# Mutating a minibinder against a bacterial multi-ubiquitin domain-containing protein

Target sequence: MYENNDIDEVIDLEIYAKESKDTPFGRKVRYRVKIDDKYYIIDHREPTGRELLRIADMNPPEGYRLDQKLRGGATKKIELDEKVDLAQPGIERFITIPLDTTEG

Starting minibinder: QEEEEEEEEEEEMIEAAIKQLDEKLELIKRGEITIQDIIRFLNRLLEDYSERVKRRIYEEFNRRLREIMEELEAQ

Here is the predicted structure of the unmutated complex.
Amino acid sequence: MYENNDIDEVIDLEIYAKESKDTPFGRKVRYRVKIDDKYYIIDHREPTGRELLRIADMNPPEGYRLDQKLRGGATKKIELDEKVDLAQPGIERFITIPLDTTEG
Amino acid sequence: QEEEEEEEEEEEMIEAAIKQLDEKLELIKRGEITIQDIIRFLNRLLEDYSERVKRRIYEEFNRRLREIMEELEAQ
């Protein structure tokens, strides 16, 4: 048995700065992100917070808050329907927080 | 001189993290998350930080928790 997850084979460093899904070289751009302690591969430029939470197996997404880690120690809350632009330098990093739904 | 610039950058990182801590503490007050959730959040937020910066942030976290406990006792 083998895995189809090629995280170590993802070429994402120099291409993400070009903002193109299909470059002149015929390659499709894939994006590596870190959500909590794990890395994931995203095949499009602007996933929503809901999509990010689902990929991280945070189901249902409405039970979680998603924060994007920014440079310098700040974070930004990502709404479930908010698109995140992955075509930026480096690996985008996110932190999830389970919400206490037992009170409501 | 380089030490001064590094110290200034670390203080900015600490300030930004404290703002995030304060926001999360408000979620605790509203019953939306637990103290355990904040600790896990801080561990992930600070994973690349120096031990000096981590210590400063956790000291502020402990101080703010004490303020919350004192507030509850005054009720």

All structures and binding outcomes here are computed predictions, and none has been measured in the lab.

## What does A16→N/R44→Y do?

Predicted affinity increases, and this mutant becomes the working design. In the binder's first helix, N16 keeps alanine's contact with target G73 and A74 and adds a hydrogen bond to the G72 backbone. In the second helix, Y44 gives up arginine's salt bridges to target D36 and D37 and rests against both residues and I95. Binder E47 also loses a potentially repulsive approach to target D37. Either mutation could account for the gain.

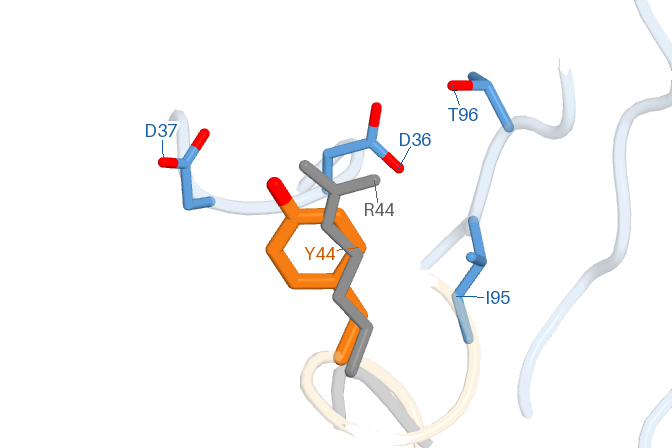
R44→Y beside target D36, D37, I95 and T96, with the old side chain gray, the new one orange and target residues blue. Throughout, dashed lines are the polar contacts of just the one model drawn; a bond that most other predictions lack is treated as absent in the text.

## How does E23→D/F41→Y fare?

This mutant is a poorer predicted binder. D23, in the first helix, keeps the salt bridge to target R65 despite its shorter reach. Y41, in the second, still lies against target D67, I95 and I97 and adds hydrogen bonds to D67 and T75. Those bonds may not repay the cost of stripping water from the hydroxyl, though D23 could also be responsible.

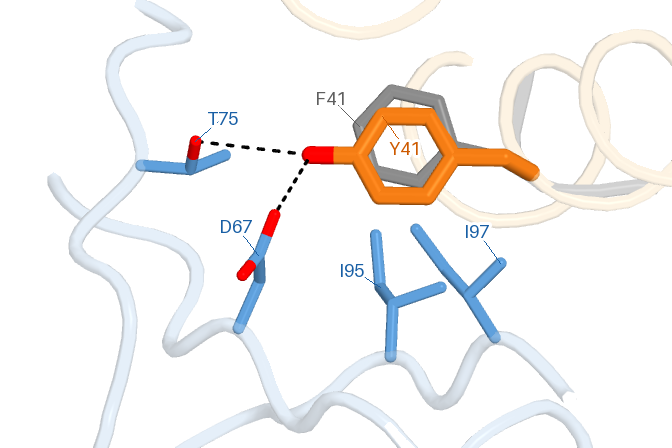
F41→Y among target D67, T75, I95 and I97.

## What about L27→F/F41→Y?

Predicted affinity decreases. Position 27, in the binder's first helix, only grazes target R65 with either side chain. Y41 keeps its ring contacts and hydrogen-bonds to target D67, while binder L45 stops packing against target K69. Both tyrosine mutants fall short, which casts suspicion on the hydroxyl without isolating it.

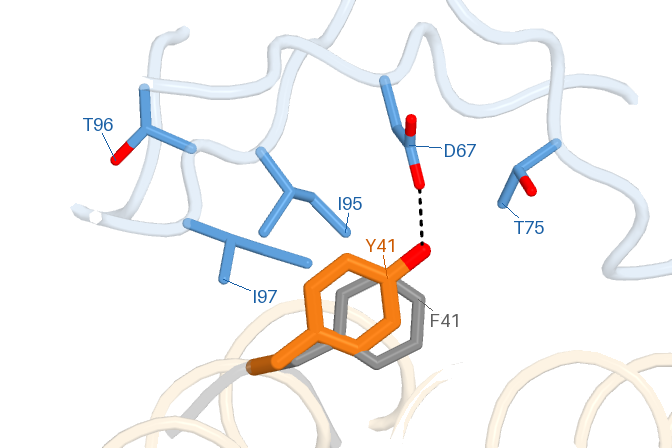
F41→Y with target D67, T75, I95, T96 and I97.

## Does E47→Q make a difference?

It is predicted to be tolerated, with no clear gain, so the working design keeps E47. In the second helix, a salt bridge to target K34 becomes a hydrogen bond to the same lysine. A neutral polar partner seems to serve about as well as a charged one.

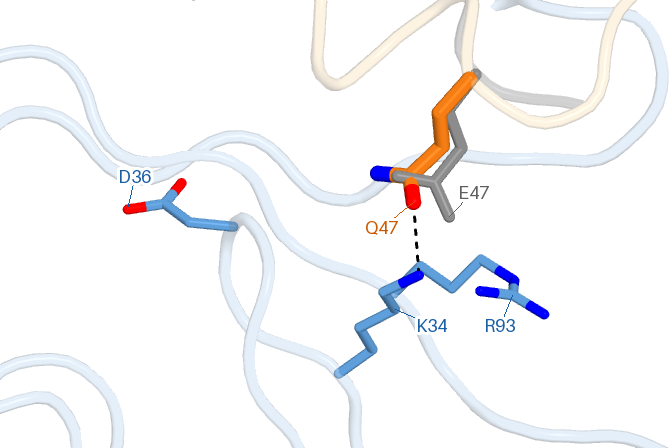
E47→Q near target K34, D36 and R93.

## What comes of M13→L?

The mutant is superior by the score, and L13 joins the working design. Both side chains sit against target G72 from the first helix, so the contacts do not explain the gain. Leucine is less flexible than methionine and may give up less freedom on binding.

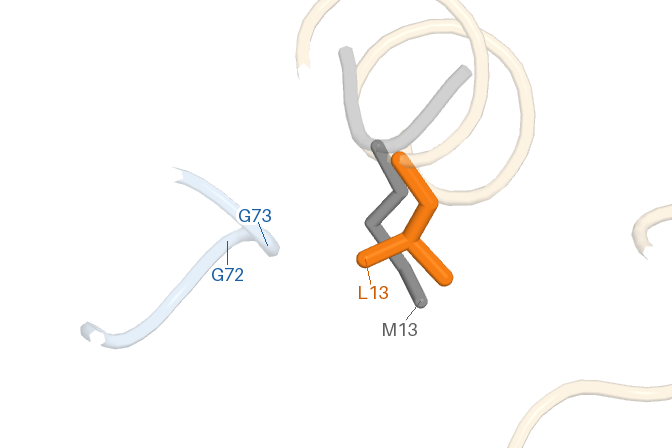
M13→L next to target G72 and G73.

## How does L21→I/K24→M compare?

This first-helix pair is predicted to be damaging. Binder position 21 has no lasting target contact before or after. M24 still touches target I97 and removes lysine's like-charge approach to R65, but it forfeits the salt bridge to D67. That bridge may be worth more than the relief from repulsion, although isoleucine at 21 could also weaken the helix.

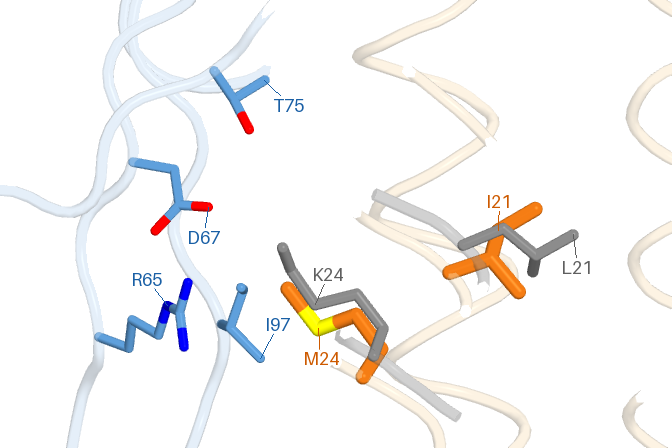
K24→M and L21→I with target R65, D67, T75 and I97.

## What happens with E12→L/F41→Q?

Predicted affinity decreases sharply, and the mutant cannot be placed reliably on the target. In the working design, E12 of the first helix only brushes target G72, whereas F41 covers I95 and I97. Putting a polar amide against those hydrophobic side chains is the likelier cause.

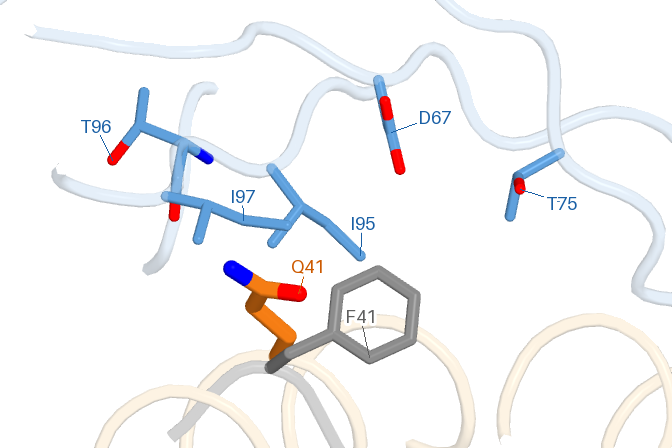
F41→Q overlaid on the earlier design's pose, with target D67, T75, I95 and I97.

## What is the effect of L45→N?

The result is a far poorer predicted binder, with no dependable bound structure. L45, in the second helix, nestles against target K69 and I95 and hydrogen-bonds to K69 through its backbone. Asparagine could offer the same backbone bond, so this single mutation suggests that the hydrophobic side chain is what matters.

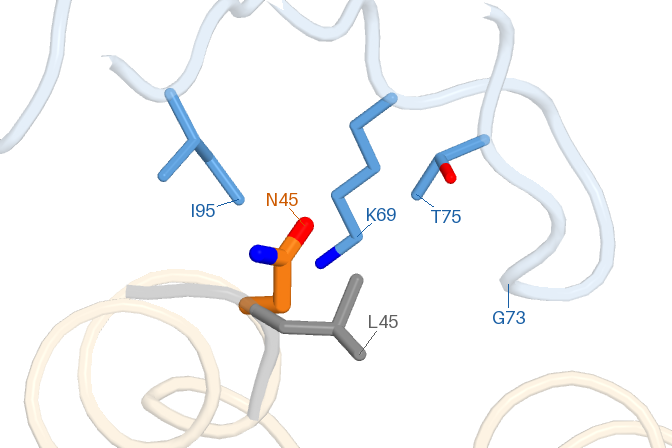
L45→N superimposed on the earlier pose, beside target K69, G73, T75 and I95.

## Where does N16→S/L45→T lead?

The mutant is far inferior by the score, and its position on the target is uncertain. Serine may be too short to reproduce binder N16's bond to the target G72 backbone. Threonine is smaller and more polar than leucine, and plausibly covers target K69 and I95 poorly. That would agree with L45→N, though both mutations may contribute.

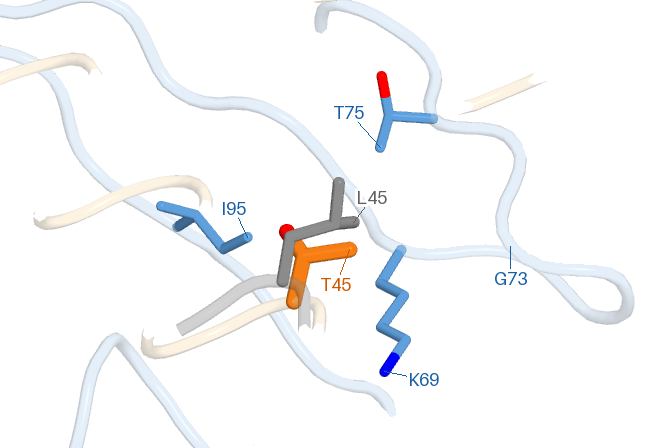
L45→T placed on the earlier pose, with target K69, G73, T75 and I95.

## What does R40→A change?

It is predicted to be severely damaging, and no convincing complex emerges. From the second helix, R40 forms a salt bridge with target D36 and hydrogen-bonds to both the side chain and backbone of T96. Alanine can do none of this, which suggests that the arginine is a polar anchor.

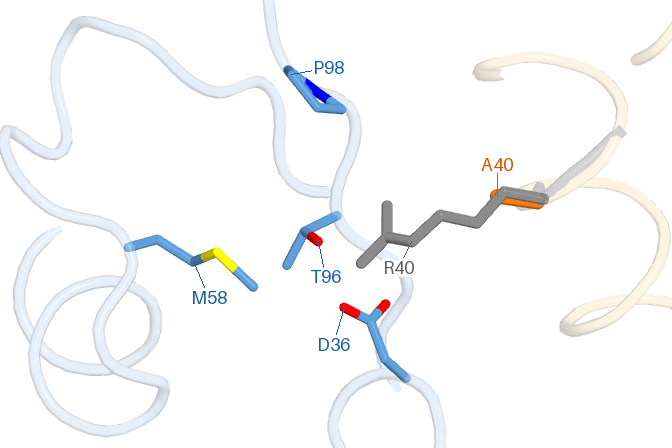
R40→A laid over the earlier pose, near target D36, M58, T96 and P98.

## How does R30→K/E32→N turn out?

Predicted affinity decreases. K30, in the first helix, makes glancing contact with target T102 where arginine had no steady partner. N32, in the connecting loop, preserves the backbone-to-backbone hydrogen bond with target D100. The local contacts offer little explanation, but binder R40 loses its bond to the target T96 backbone, so the cost may be indirect.

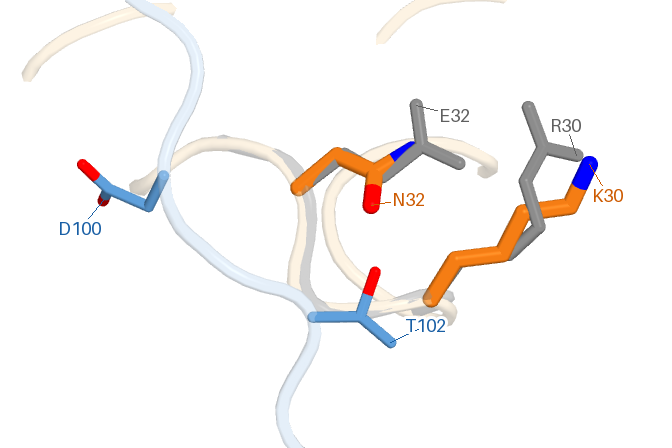
E32→N and R30→K alongside target D100 and T102.

## What follows from E32→R/F41→L?

This is a much poorer predicted binder, without a trustworthy docked arrangement. Binder E32 holds target D100 through its backbone, which arginine could also do, although the charge is reversed. Leucine at 41 remains hydrophobic but may not span target I95 and I97 as the ring does. The two effects cannot be separated here.

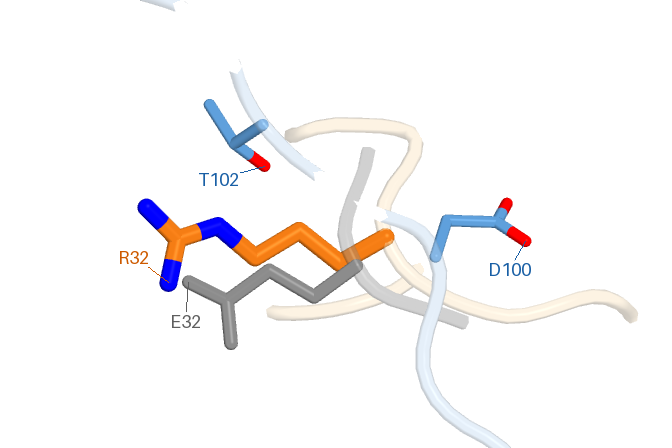
E32→R mapped onto the earlier pose, by target D100 and T102.

## And K24→N/F41→Q?

The pair is predicted to be highly damaging, and the binding mode is unresolved. In the working design both binder residues touch target I97, with K24 also pairing with D67 and F41 reaching I95. The two amides probably leave this hydrophobic patch poorly covered, and neither can supply the salt bridge.

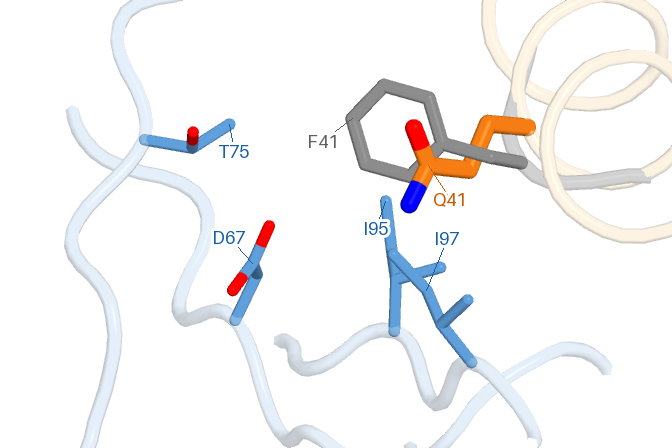
F41→Q set into the earlier pose, among target D67, T75, I95 and I97.

## How does F41→L/E47→Q perform?

Predicted affinity decreases steeply, leaving no reliable model of the complex. Since E47→Q alone is tolerated in an earlier working design, F41→L is the probable cause. Hydrophobicity alone seems insufficient against target I95 and I97, which appear to need phenylalanine's broad, flat ring.

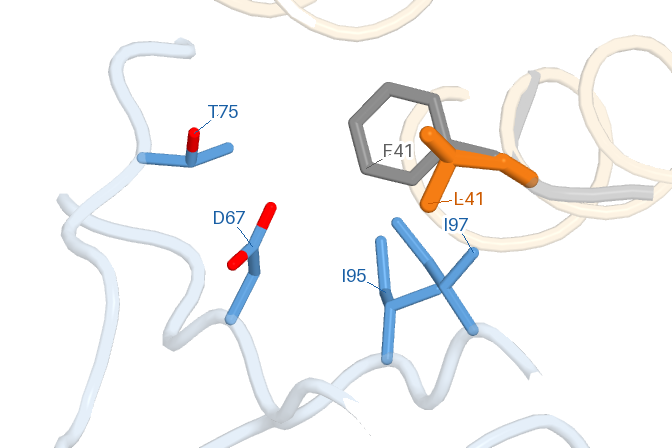
F41→L overlaid on the earlier pose, facing target D67, T75, I95 and I97.

## What does I33→V/D37→S bring?

The pair is predicted to be advantageous and enters the working design. In the binder's loop, V33 contacts target L99 where isoleucine met I97. In the second helix, S37 replaces aspartate's packing against target P98 with a hydrogen bond to its backbone.

Elsewhere, binder T34 meets target D100, binder R40 meets target P98, and binder D48 gains a salt bridge to target R93. The smaller side chains may let the binder settle more closely, though neither earns the credit alone.

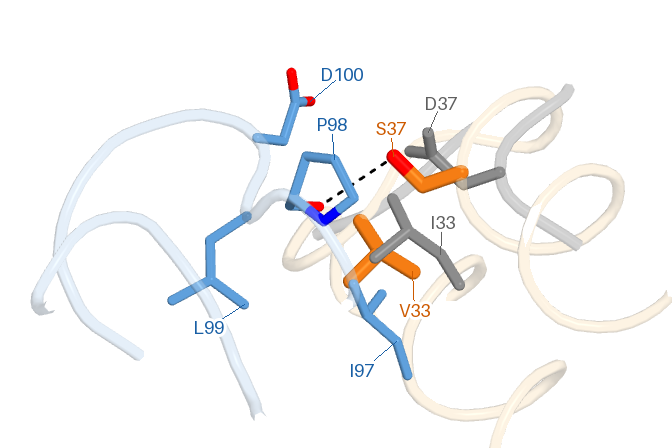
I33→V and D37→S along target I97, P98, L99 and D100.

## What happens with V33→E?

The mutant is far inferior by the score and has no well-defined placement. Valine gives target L99 a small nonpolar partner. Glutamate puts a charge beside that leucine and near the acidic target D100, so both poorer packing and repulsion are plausible.

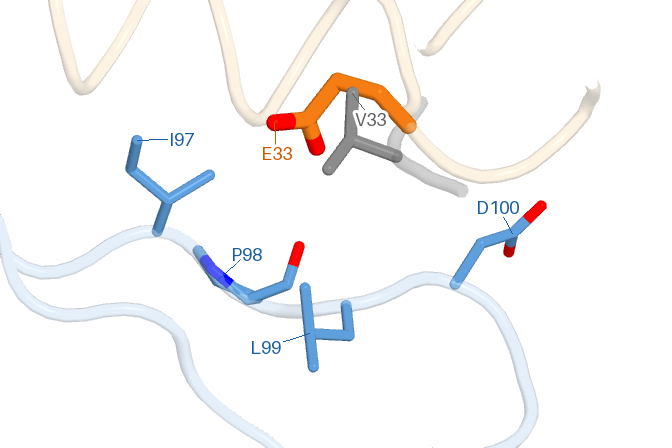
V33→E superimposed on the earlier pose, with target I97, P98, L99 and D100.

## Does E12→V/E47→Y shift the prediction?

Predicted affinity is essentially unchanged, and neither mutation is kept. Binder position 12 still only skims target G72. Y47 trades the salt bridge to target K34 for a faint contact, while binder D48 gains a bridge to target K69 and binder F41 reaches target T75. These changes may offset one another, or both mutated positions may simply matter little.

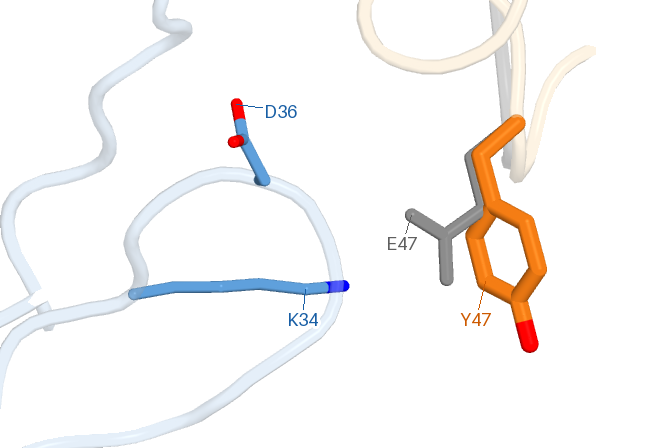
E47→Y beside target K34 and D36.

## How does L45→R/Y49→F fare?

It is a far poorer predicted binder. R45 keeps the backbone bond to target K69, bonds to the G73 backbone and touches T75, but abandons leucine's packing against K69 and I95. Past the second helix, F49 loses tyrosine's contact with target K69 and scarcely reaches G73. Binder V33 and S37 also let go of target L99 and P98. The new polar contact apparently cannot make up for these losses.

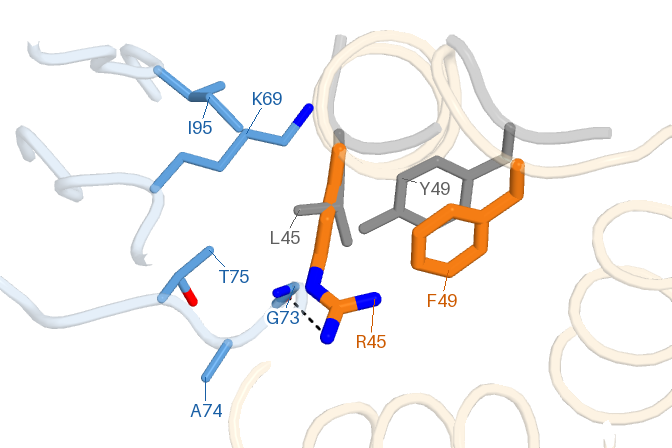
L45→R and Y49→F with target K69, G73, A74, T75 and I95.

## What is the result of E32→D/F41→K?

Predicted affinity decreases greatly. D32 retains the loop's backbone bond to target D100. K41 still touches target I95 but leaves I97, forming a salt bridge with D36 and hydrogen bonds with T96. In the first helix, binder N16 and Q20 lose their hydrogen bonds to target G72 and T75, while binder K24 gains one to T75. Lysine may be drawing the interface into a less favorable arrangement.

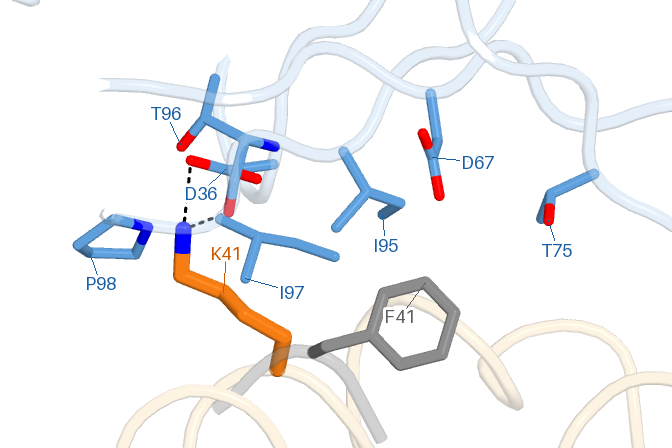
F41→K amid target D36, D67, T75, I95, T96, I97 and P98.

## The final design

The best design overall carries M13→L/A16→N/I33→V/D37→S/R44→Y. It is a far better predicted binder than the starting design, and its interface is modelled with confidence.

Final sequence: QEEEEEEEEEEELIENAIKQLDEKLELIKRGEVTIQSIIRFLNYLLEDYSERVKRRIYEEFNRRLREIMEELEAQ

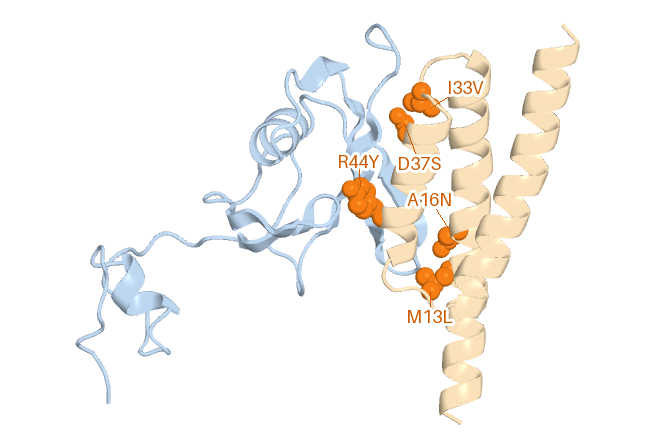
The whole final complex, with the target pale blue, the binder pale orange and side chains that differ from the start as orange spheres.

## What this target wants from a binder

The predictions favor a hydrophobic center on the binder's second helix, with phenylalanine at 41 against target I95 and I97, and leucine at 45 against K69 and I95. Every mutant that alters either position does worse, although only L45→N tests such a change alone. Beside this center, they favor arginine at 40 to engage target D36 and T96.

Along target P98 to D100, the favored combination is a small nonpolar V33 and a hydrogen-bonding S37, with binder E32 supplying a backbone bond. Around target G72 to A74, the binder does best with L13 and N16, the latter introduced together with Y44, which covers target D36, D37 and I95. Binder K24 seems worth keeping for its salt bridge to target D67, while binder positions 12 and 47 appear more forgiving.

The predictions argue against polar or charged side chains at binder positions 41 and 45, leucine at 41, an acid at 33 and alanine at 40. They also favor preserving the central packing over collecting extra hydrogen bonds: Y41, K41 and R45 all add such bonds, and all belong to poorer predicted binders.